The target is the molybdopterin synthase sulfur carrier subunit from Archelosauria.

Target sequence: MFAIICHPHALWGLSPRENLAVKVPRSLTAALRQVSVLYFARSAELAGLRSEALWVPRQVTARQLWEEIVKAHPRLAVIRDQVVFAVRQEYVLLGDQLLVLQPGDEVAIIPPISGG

Starting minibinder sequence: QSPEISAEELERVLKYIYKIAKNVKDPEKRRPLRPELRSYLKHYKKKAKSPEARRLIEAILSL

Structure prediction before any mutation:
């Protein structure tokens, strides 16, 4: 989901959509955070990798953060109700908990327990 | 397609879970693992072939 993250154009005067030349501005670092997402076991199998960097909105609920991750890896949707979610090495309830992300924050998708 | 996790990947998961659990300084705020995670660990304890993995699981379950 590229456009939702790029800019609130009112703050930075940027076009929210296009290619790399448009995205150089400081708004990318102000409105977005690049987080490190860690995948384990079943989650890594579904994602196809053990870790990656993702650009996400600075403020998101845990549910919205999960949705951003599933947009990158749609197969993860099958384990949504079974995943344990951790941010900055703290367990996070999947749902309405609001997160304020810092650059380099760590997000872990801890694998499902039952019922695949 | 095998449900079996490699010993290395299991250890990687367990070390991460243990690290999270240790970061909680107040023993009473070291929340019991969510039921889903606790069931997960009990399941993998039965399958763990590594003594290190079993000890990690026991340590986590004792919190």
């Amino acid at each position: 989901m590229f456009a939702i993250i790029c800019h609130p154009h009112a703050l930075w005067g940027l076009s929210p959509r296009e290619n790399l030349a448009v995205k150089v501005p400081r708004s990318l670092t102000a409105a977005l955070r690049q987080v490190s997402v860690l995948y384990f076991a079943r989650s890594a199998e579904l994602a196809g990798l053990r870790s990656e960097a993702l650009w996400v909105p600075r403020q998101v609920t845990a549910r919205q953060l999960w949705e951003e991750i599933v947009k990158a890896h749609p197969r993860l949707a099958v384990i949504r109700d079974q995943v344990v979610f951790a941010v900055r090495q703290e367990y996070v309830l999947l749902g309405d908990q609001l997160l304020v992300l810092q650059p380099g924050d760590e997000v872990a998708i801890i694998p499902p327990i039952s019922g695949g | 397609q095998s449900p079996e996790i490699s010993a290395e990947e299991l250890e990687r998961v367990l070390k991460y879970i243990y690290k999270i659990a240790k970061n909680v300084k107040d023993p009473e705020k070291r929340r019991p693992l969510r039921p889903e995670l606790r069931s997960y660990l009990k399941h993998y304890k039965k399958k763990a072939k590594s003594p290190e993995a079993r000890r990690l699981i026991e340590a986590i379950l004792s919190l």

Every structure and binding outcome described here comes from prediction, and none has been measured.

## Step 1: R34V

The swap R34V, in the binder's second helix, is predicted to be neutral. The arginine only grazes the target's V84 and L93, while the valine rests against the target's Y91. A small nonpolar side chain is a reasonable partner for an aromatic ring, but trading one modest contact for another apparently gains little. The starting design remains the parent sequence, on which the next swap is made.

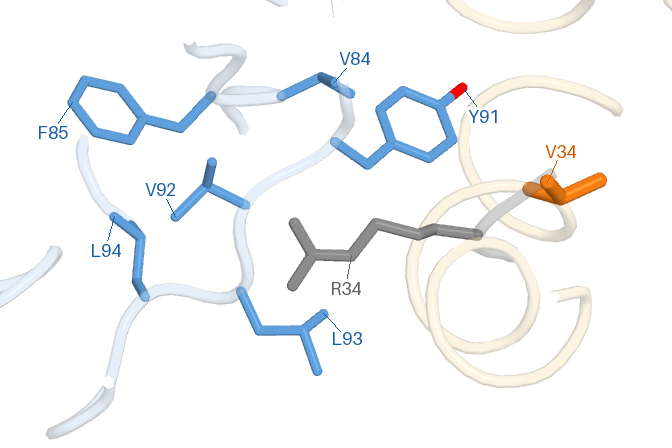
R34V near target residues V84, Y91 and L93, with the old side chain in gray, the new one in orange and the target's residues in blue. Each close-up shows one of several predicted models, with close polar atoms joined by dashes; the text follows the consensus of the predictions, so the two can differ.

## Step 2: E36R

Also in the second helix, E36R is expected to enhance affinity. The glutamate has no consistent partner on the target, and the arginine makes only a glancing contact with the target's L93. The binder as a whole shifts, however: its Y40 comes to lie against the target's V84, while its I5 leaves the target's A41.

The benefit may come from this repositioning or from the reversal of charge, since the arginine's own contact seems too light to explain it. E36R joins the parent sequence.

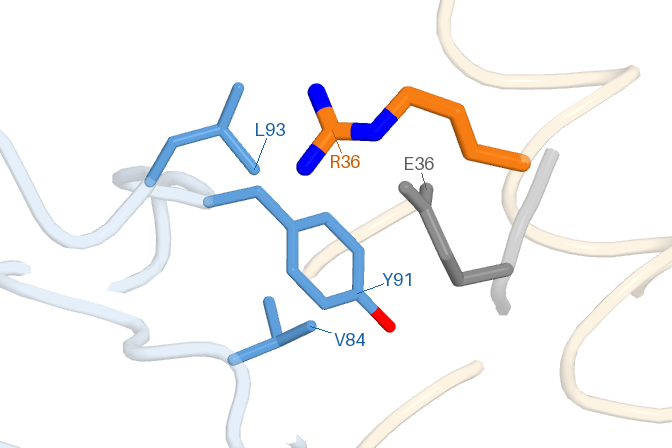
E36R near target residues V84, Y91 and L93, with the old binder laid onto the new pose.

## Step 3: P3D and E9F

Together, P3D in the N-terminal loop and E9F in the first helix are predicted to be strongly deleterious. The variant cannot be placed reliably on the target, so there are no new contacts to read.

In the parent sequence, P3 makes no lasting contact. E9, by contrast, lies against the target's A41, hydrogen-bonds to its backbone and forms a salt bridge with the target's R50. Phenylalanine can make neither polar interaction, which makes E9F the likelier cause, though this step cannot separate the swaps. Neither is kept.

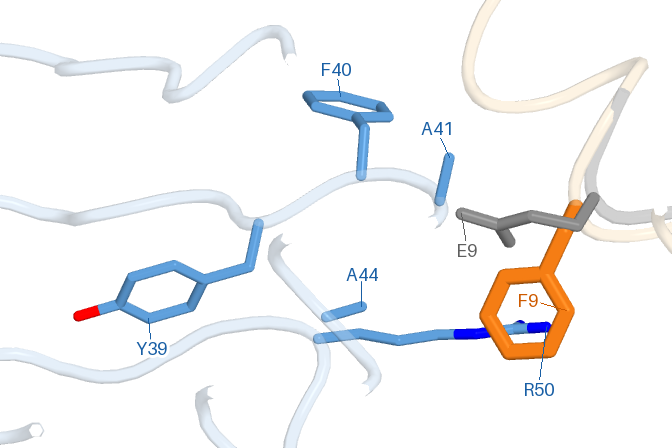
E9F near target residues F40, A41 and R50, with the variant laid onto the earlier design's pose.

## Step 4: Y40I

Y40I, in the second helix, is predicted to be beneficial. The tyrosine leans on the target's V84 and I113. The isoleucine makes lighter contacts spread over a wider nonpolar patch, formed by the target's V84, I110, P111, P112 and I113.

The first helix gains as well. The binder's Y16 meets the target's Q89, its I17 meets the target's I110, and its N23 hydrogen-bonds to the Q89 backbone, although a salt bridge from the binder's K29 to the target's E90 is lost. One reading is that isoleucine fills this patch adequately while letting both helices settle better than the bulky ring allows. Y40I is carried forward.

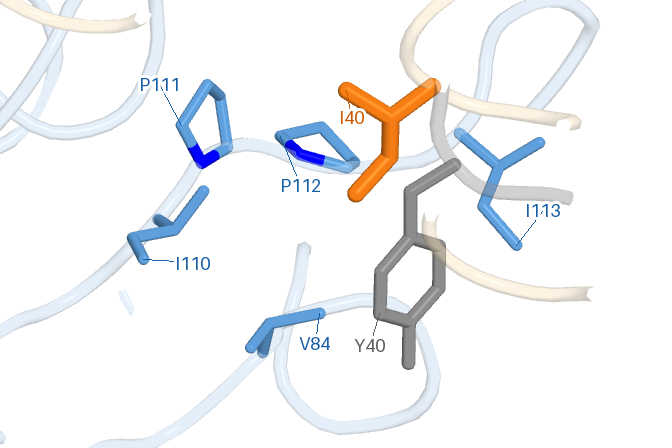
Y40I among target residues V84, I110, P111, P112 and I113.

## Step 5: E9M and L33P

A large reduction in affinity is expected when E9M in the first helix is combined with L33P in the second. No dependable model of the complex emerges.

Either swap could be responsible. Methionine lacks the carboxylate with which E9 engages the target's A41 backbone and R50. Proline removes a leucine that sits against the target's V84 and Y91, and because it has no backbone amide hydrogen, it may also distort the helix. The parent sequence is unchanged.

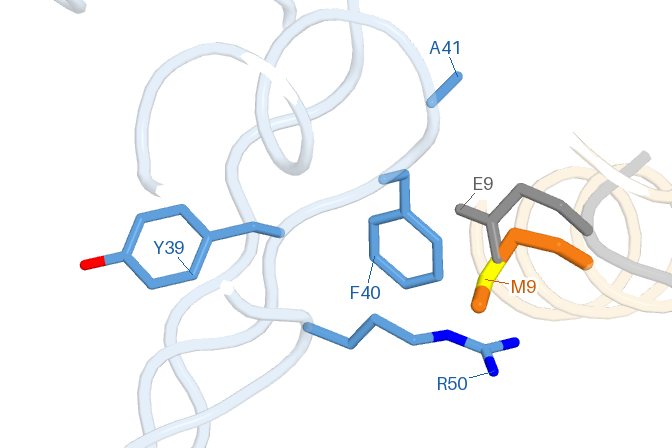
E9M near target residues F40, A41 and R50, with the variant laid onto the earlier design's pose.

## Step 6: E8A and H43F

The pairing of E8A in the first helix with H43F in the second is predicted to be neutral. Alanine gives up the salt bridge between the binder's E8 and the target's R50 and finds no replacement. At position 43, histidine touches the target's S114, whereas phenylalanine lies against the more hydrophobic I113 next to it.

Both changes may be unimportant, or a loss at one may offset a gain at the other. The E8 salt bridge is at least dispensable in this combination. Neither swap is adopted.

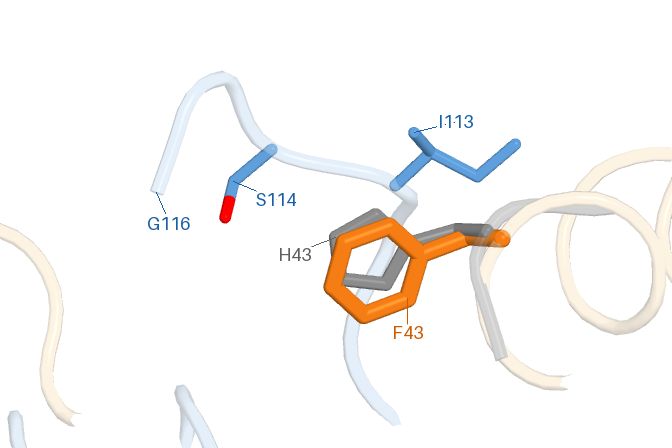
H43F beside target residues I113 and S114.

## Step 7: R12Q

In the first helix, R12Q is expected to reduce affinity. The arginine lies against the target's F40 and R50 and hydrogen-bonds to the backbone of both Y39 and R50. Glutamine holds none of these contacts, and farther along the helix the binder's N23 loses its bond to the target's Q89 backbone.

Two arginines close together might look like a repulsion worth removing. Here the long side chain and its hydrogen-bonding guanidinium group appear to outweigh that cost, and R12 stays.

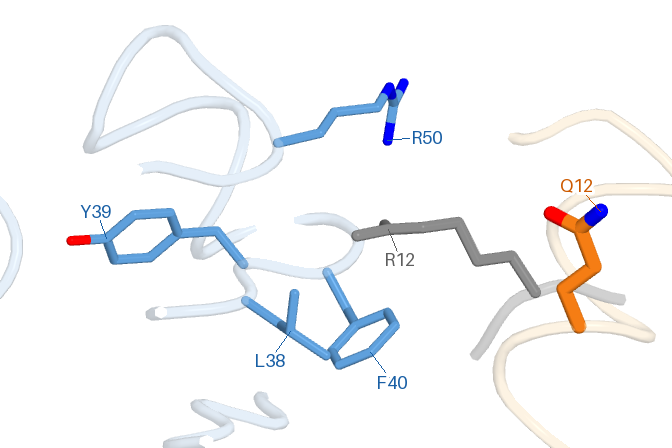
R12Q near target residues Y39, F40 and R50.

## Step 8: I17K and I40V

Making I17K in the first helix along with I40V in the second is predicted to be deleterious. I17 sits against the target's I110, while lysine only brushes I110 and Y91. At position 40, valine leaves the nonpolar patch and touches the target's S114 instead.

The binder shifts and its V13 reaches the target's I113, but its Y16, I20 and L33 lose the target's Q89, A86 and V84, respectively. A charge beside a hydrophobic surface and a smaller side chain at 40 could each loosen the fit, and this step does not apportion the effect. Both swaps are dropped.

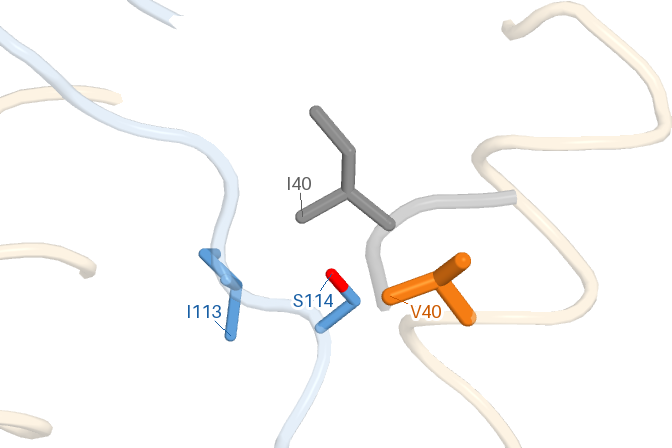
I40V near target residues I113 and S114, with the old binder laid onto the new pose.

## Step 9: S39Y

No appreciable change in affinity is expected from S39Y, in the second helix. The serine skims the target's I113, and the tyrosine rests on the target's P112. Aromatic rings often pair well with proline, but this contact brings no evident advantage, perhaps because it lies at the margin of the interface. The parent sequence keeps its serine.

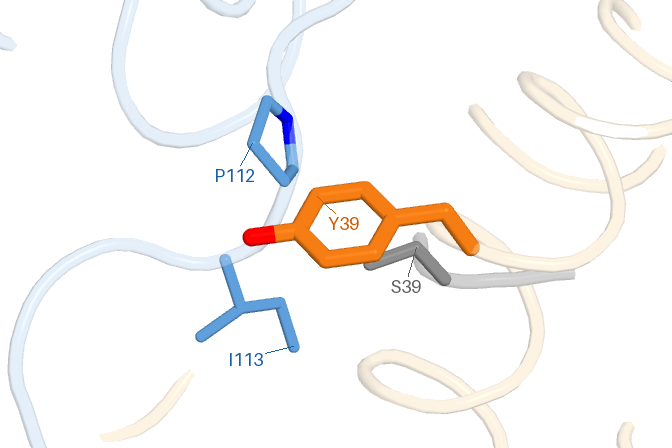
S39Y beside target residues P112 and I113.

## Step 10: R12K

The first-helix swap R12K is predicted to be deleterious. Lysine preserves the positive charge and the contact with the target's F40, but not the hydrogen bonds to the backbone of Y39 and R50. The bond from the binder's N23 to the target's Q89 backbone disappears again.

Elsewhere, the binder's K29 gains a hydrogen bond to the target's Y91 backbone and its R36 meets the target's V83, without making up the difference. Taken with R12Q, this suggests that position 12 depends on the reach and multiple donors of a guanidinium group, which charge alone cannot replace. Arginine is retained.

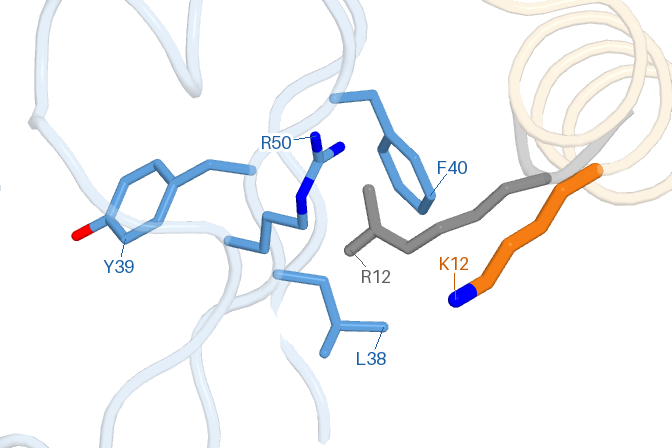
R12K near target residues Y39, F40 and R50.

## Step 11: I40V

On its own, I40V is expected to reduce affinity. Where isoleucine lightly spans the target's V84 and the stretch from I110 to I113, valine settles against P112 alone. The binder's Y16 also loses the target's Q89, and its L33 loses the target's V84.

The same losses appear in step 8, so they do not require I17K. With both the larger tyrosine and the smaller valine predicted to do less well, this patch seems to select for a particular size and shape. I40 remains in the parent sequence.

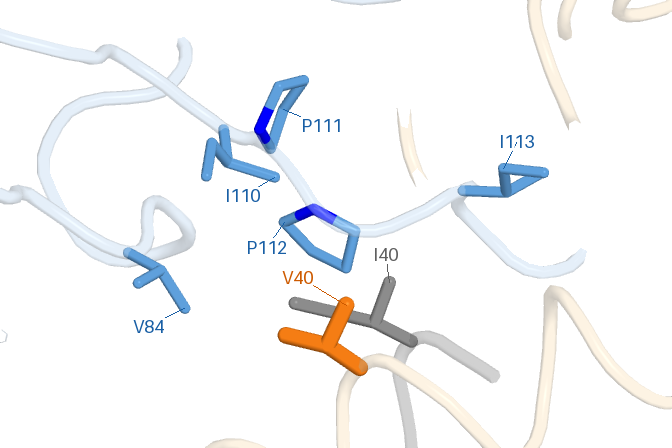
I40V among target residues V84, I110, P111, P112 and I113.

## Step 12: Y16H

Y16H, in the middle of the first helix, is predicted to be deleterious. The tyrosine nestles among the target's L38, F40, Q89, E106, A108 and I110, and it hydrogen-bonds to E106. Histidine keeps only the contact with F40.

Tyrosine suits this site on the target's strands because it offers a broad ring for the nonpolar residues and a hydroxyl for the carboxylate. The shorter, more polar imidazole probably can neither cover the surface nor reach E106. The swap is set aside.

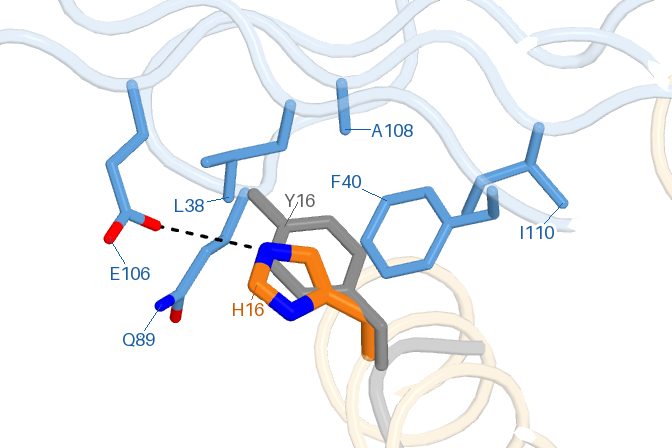
Y16H among target residues L38, F40, Q89, E106, A108 and I110.

## Step 13: S39T

The prediction for S39T, in the second helix, is neutral. Threonine, like serine, makes only faint contact with the target's I113. Since neither an added methyl group nor the ring of step 9 makes much difference, position 39 appears tolerant and peripheral. The parent sequence stays as it is.

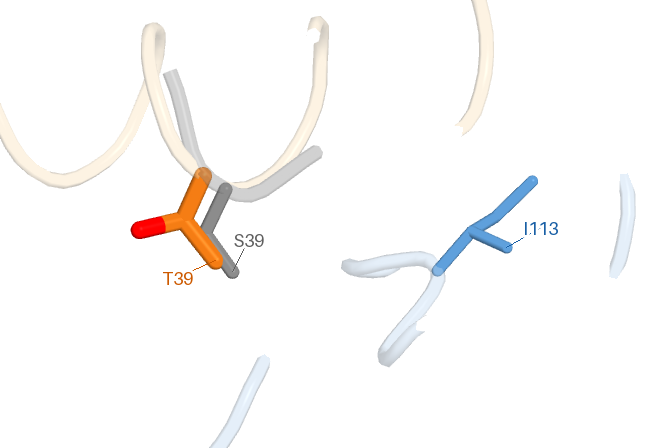
S39T beside target residue I113.

## Step 14: R12P

R12P is expected to reduce affinity sharply, and the modelling finds no convincing placement for the variant. Proline removes the arginine's contact with the target's F40 and its hydrogen bonds to the backbone of Y39 and R50.

Glutamine also gives up those contacts, yet is predicted to cost less. The extra penalty plausibly comes from proline disrupting the first helix, which also presents the binder's E9, V13 and Y16 to the target. The swap is discarded.

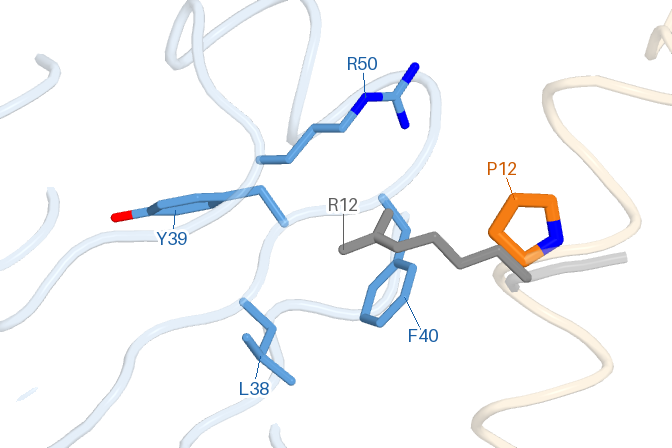
R12P near target residues Y39, F40 and R50.

## Step 15: E9L and K29G

E9L in the first helix, combined with K29G in the second, is predicted to be highly deleterious. The position of this variant on the target is too uncertain to interpret.

Leucine cannot reproduce the glutamate's hydrogen bond to the target's A41 backbone or its salt bridge with R50. K29 is only loosely in touch with the target's Y91 and Q97, though glycine could weaken the helix. Suspicion falls on position 9, as in steps 3 and 5, but a second swap again clouds the comparison. Neither is carried forward.

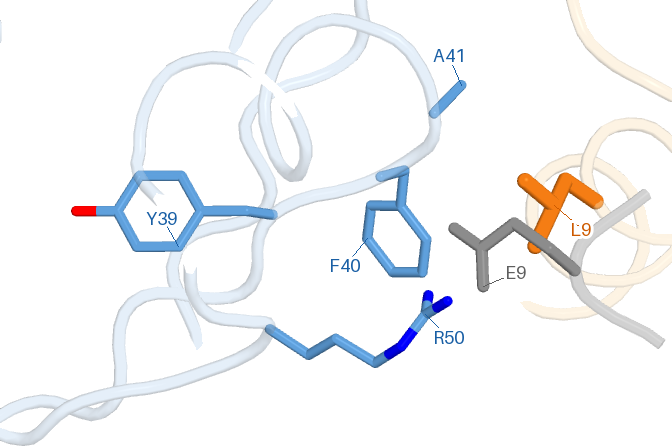
E9L near target residues F40, A41 and R50, with the variant laid onto the earlier design's pose.

## Step 16: E9T

Made alone, E9T is predicted to be strongly deleterious, and it too yields no trustworthy bound arrangement. Threonine is polar, but it is uncharged and probably too short to reach the target's A41 backbone and R50 as glutamate does. It is also less favorable in a helix.

This step shows that a swap at position 9 is enough for a large predicted loss. Phenylalanine, methionine, leucine and threonine all lack a carboxylate, which points to that group as an anchor for the first helix. E9 is kept.

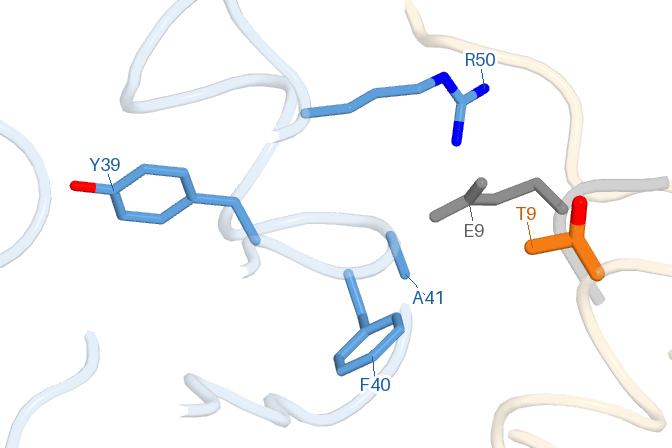
E9T near target residues F40, A41 and R50.

## Step 17: K29M and P32L

K29M and P32L, both early in the second helix, are together expected to enhance affinity greatly. The lysine just grazes the target's Y91 and Q97, and the proline has no steady partner. Methionine now lies against the target's Y91 and L93, and leucine joins it on L93. The binder's Y16 gives up its contact with the target's I110.

The likely gain is the burial of a hydrophobic patch that the parent sequence leaves largely uncovered. Replacing proline may also steady the helix. Neither swap is tested alone, so the credit belongs to the pair, and both are kept.

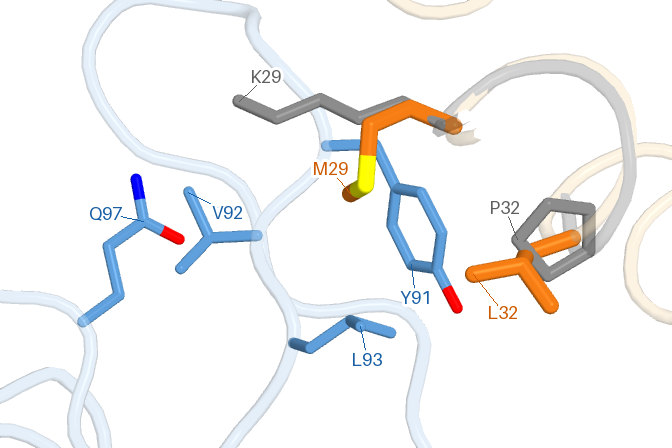
K29M and P32L near target residues Y91, V92, L93 and Q97.

## The resulting design

The best design carries K29M, P32L, E36R and Y40I, all in the second helix. It is predicted to bind far better than the starting design, and its interface is modelled with confidence.

Final sequence: QSPEISAEELERVLKYIYKIAKNVKDPEMRRLLRPRLRSILKHYKKKAKSPEARRLIEAILSL

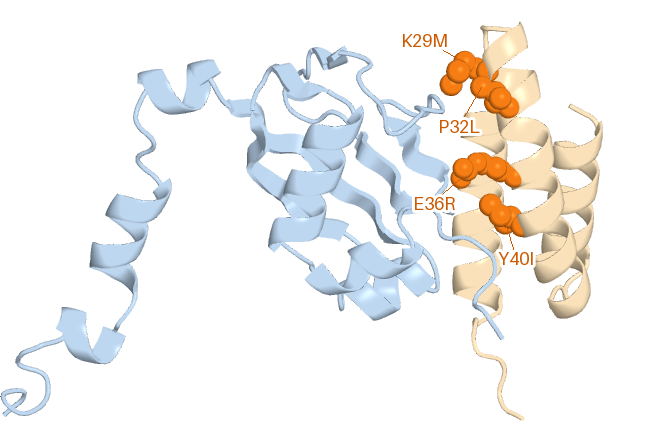
The whole final complex, with the target in pale blue, the binder in pale orange and the side chains that differ from the start as orange spheres.

## What the target wants from a binder

On the binder's first helix, the predictions favor glutamate at 9 for the target's A41 backbone and R50, arginine at 12 for the backbone of Y39 and R50, and tyrosine at 16 to cover L38, F40 and A108 while bonding to E106. In the final model, the binder's nonpolar V13, I17 and I20 extend this face across the target's F40, I110, A86 and Y91, and its N23 bonds to the target's Q89.

On the second helix, they favor hydrophobic side chains such as M29, L32 and L33 over the target's V84, Y91 and L93, and isoleucine at 40 rather than tyrosine or valine. Arginine is preferred to glutamate at 36, where it ends up hydrogen-bonding to the backbone of the target's D81 and V83. Binder positions 34 and 39 tolerate the swaps tried, as do 8 and 43 when changed together.

The predictions argue against removing the carboxylate at 9, replacing the arginine at 12 even with lysine, and shrinking the ring system at 16 to histidine. Proline within a contacting helix also looks risky, as does a charge at 17, though that swap is seen only in combination.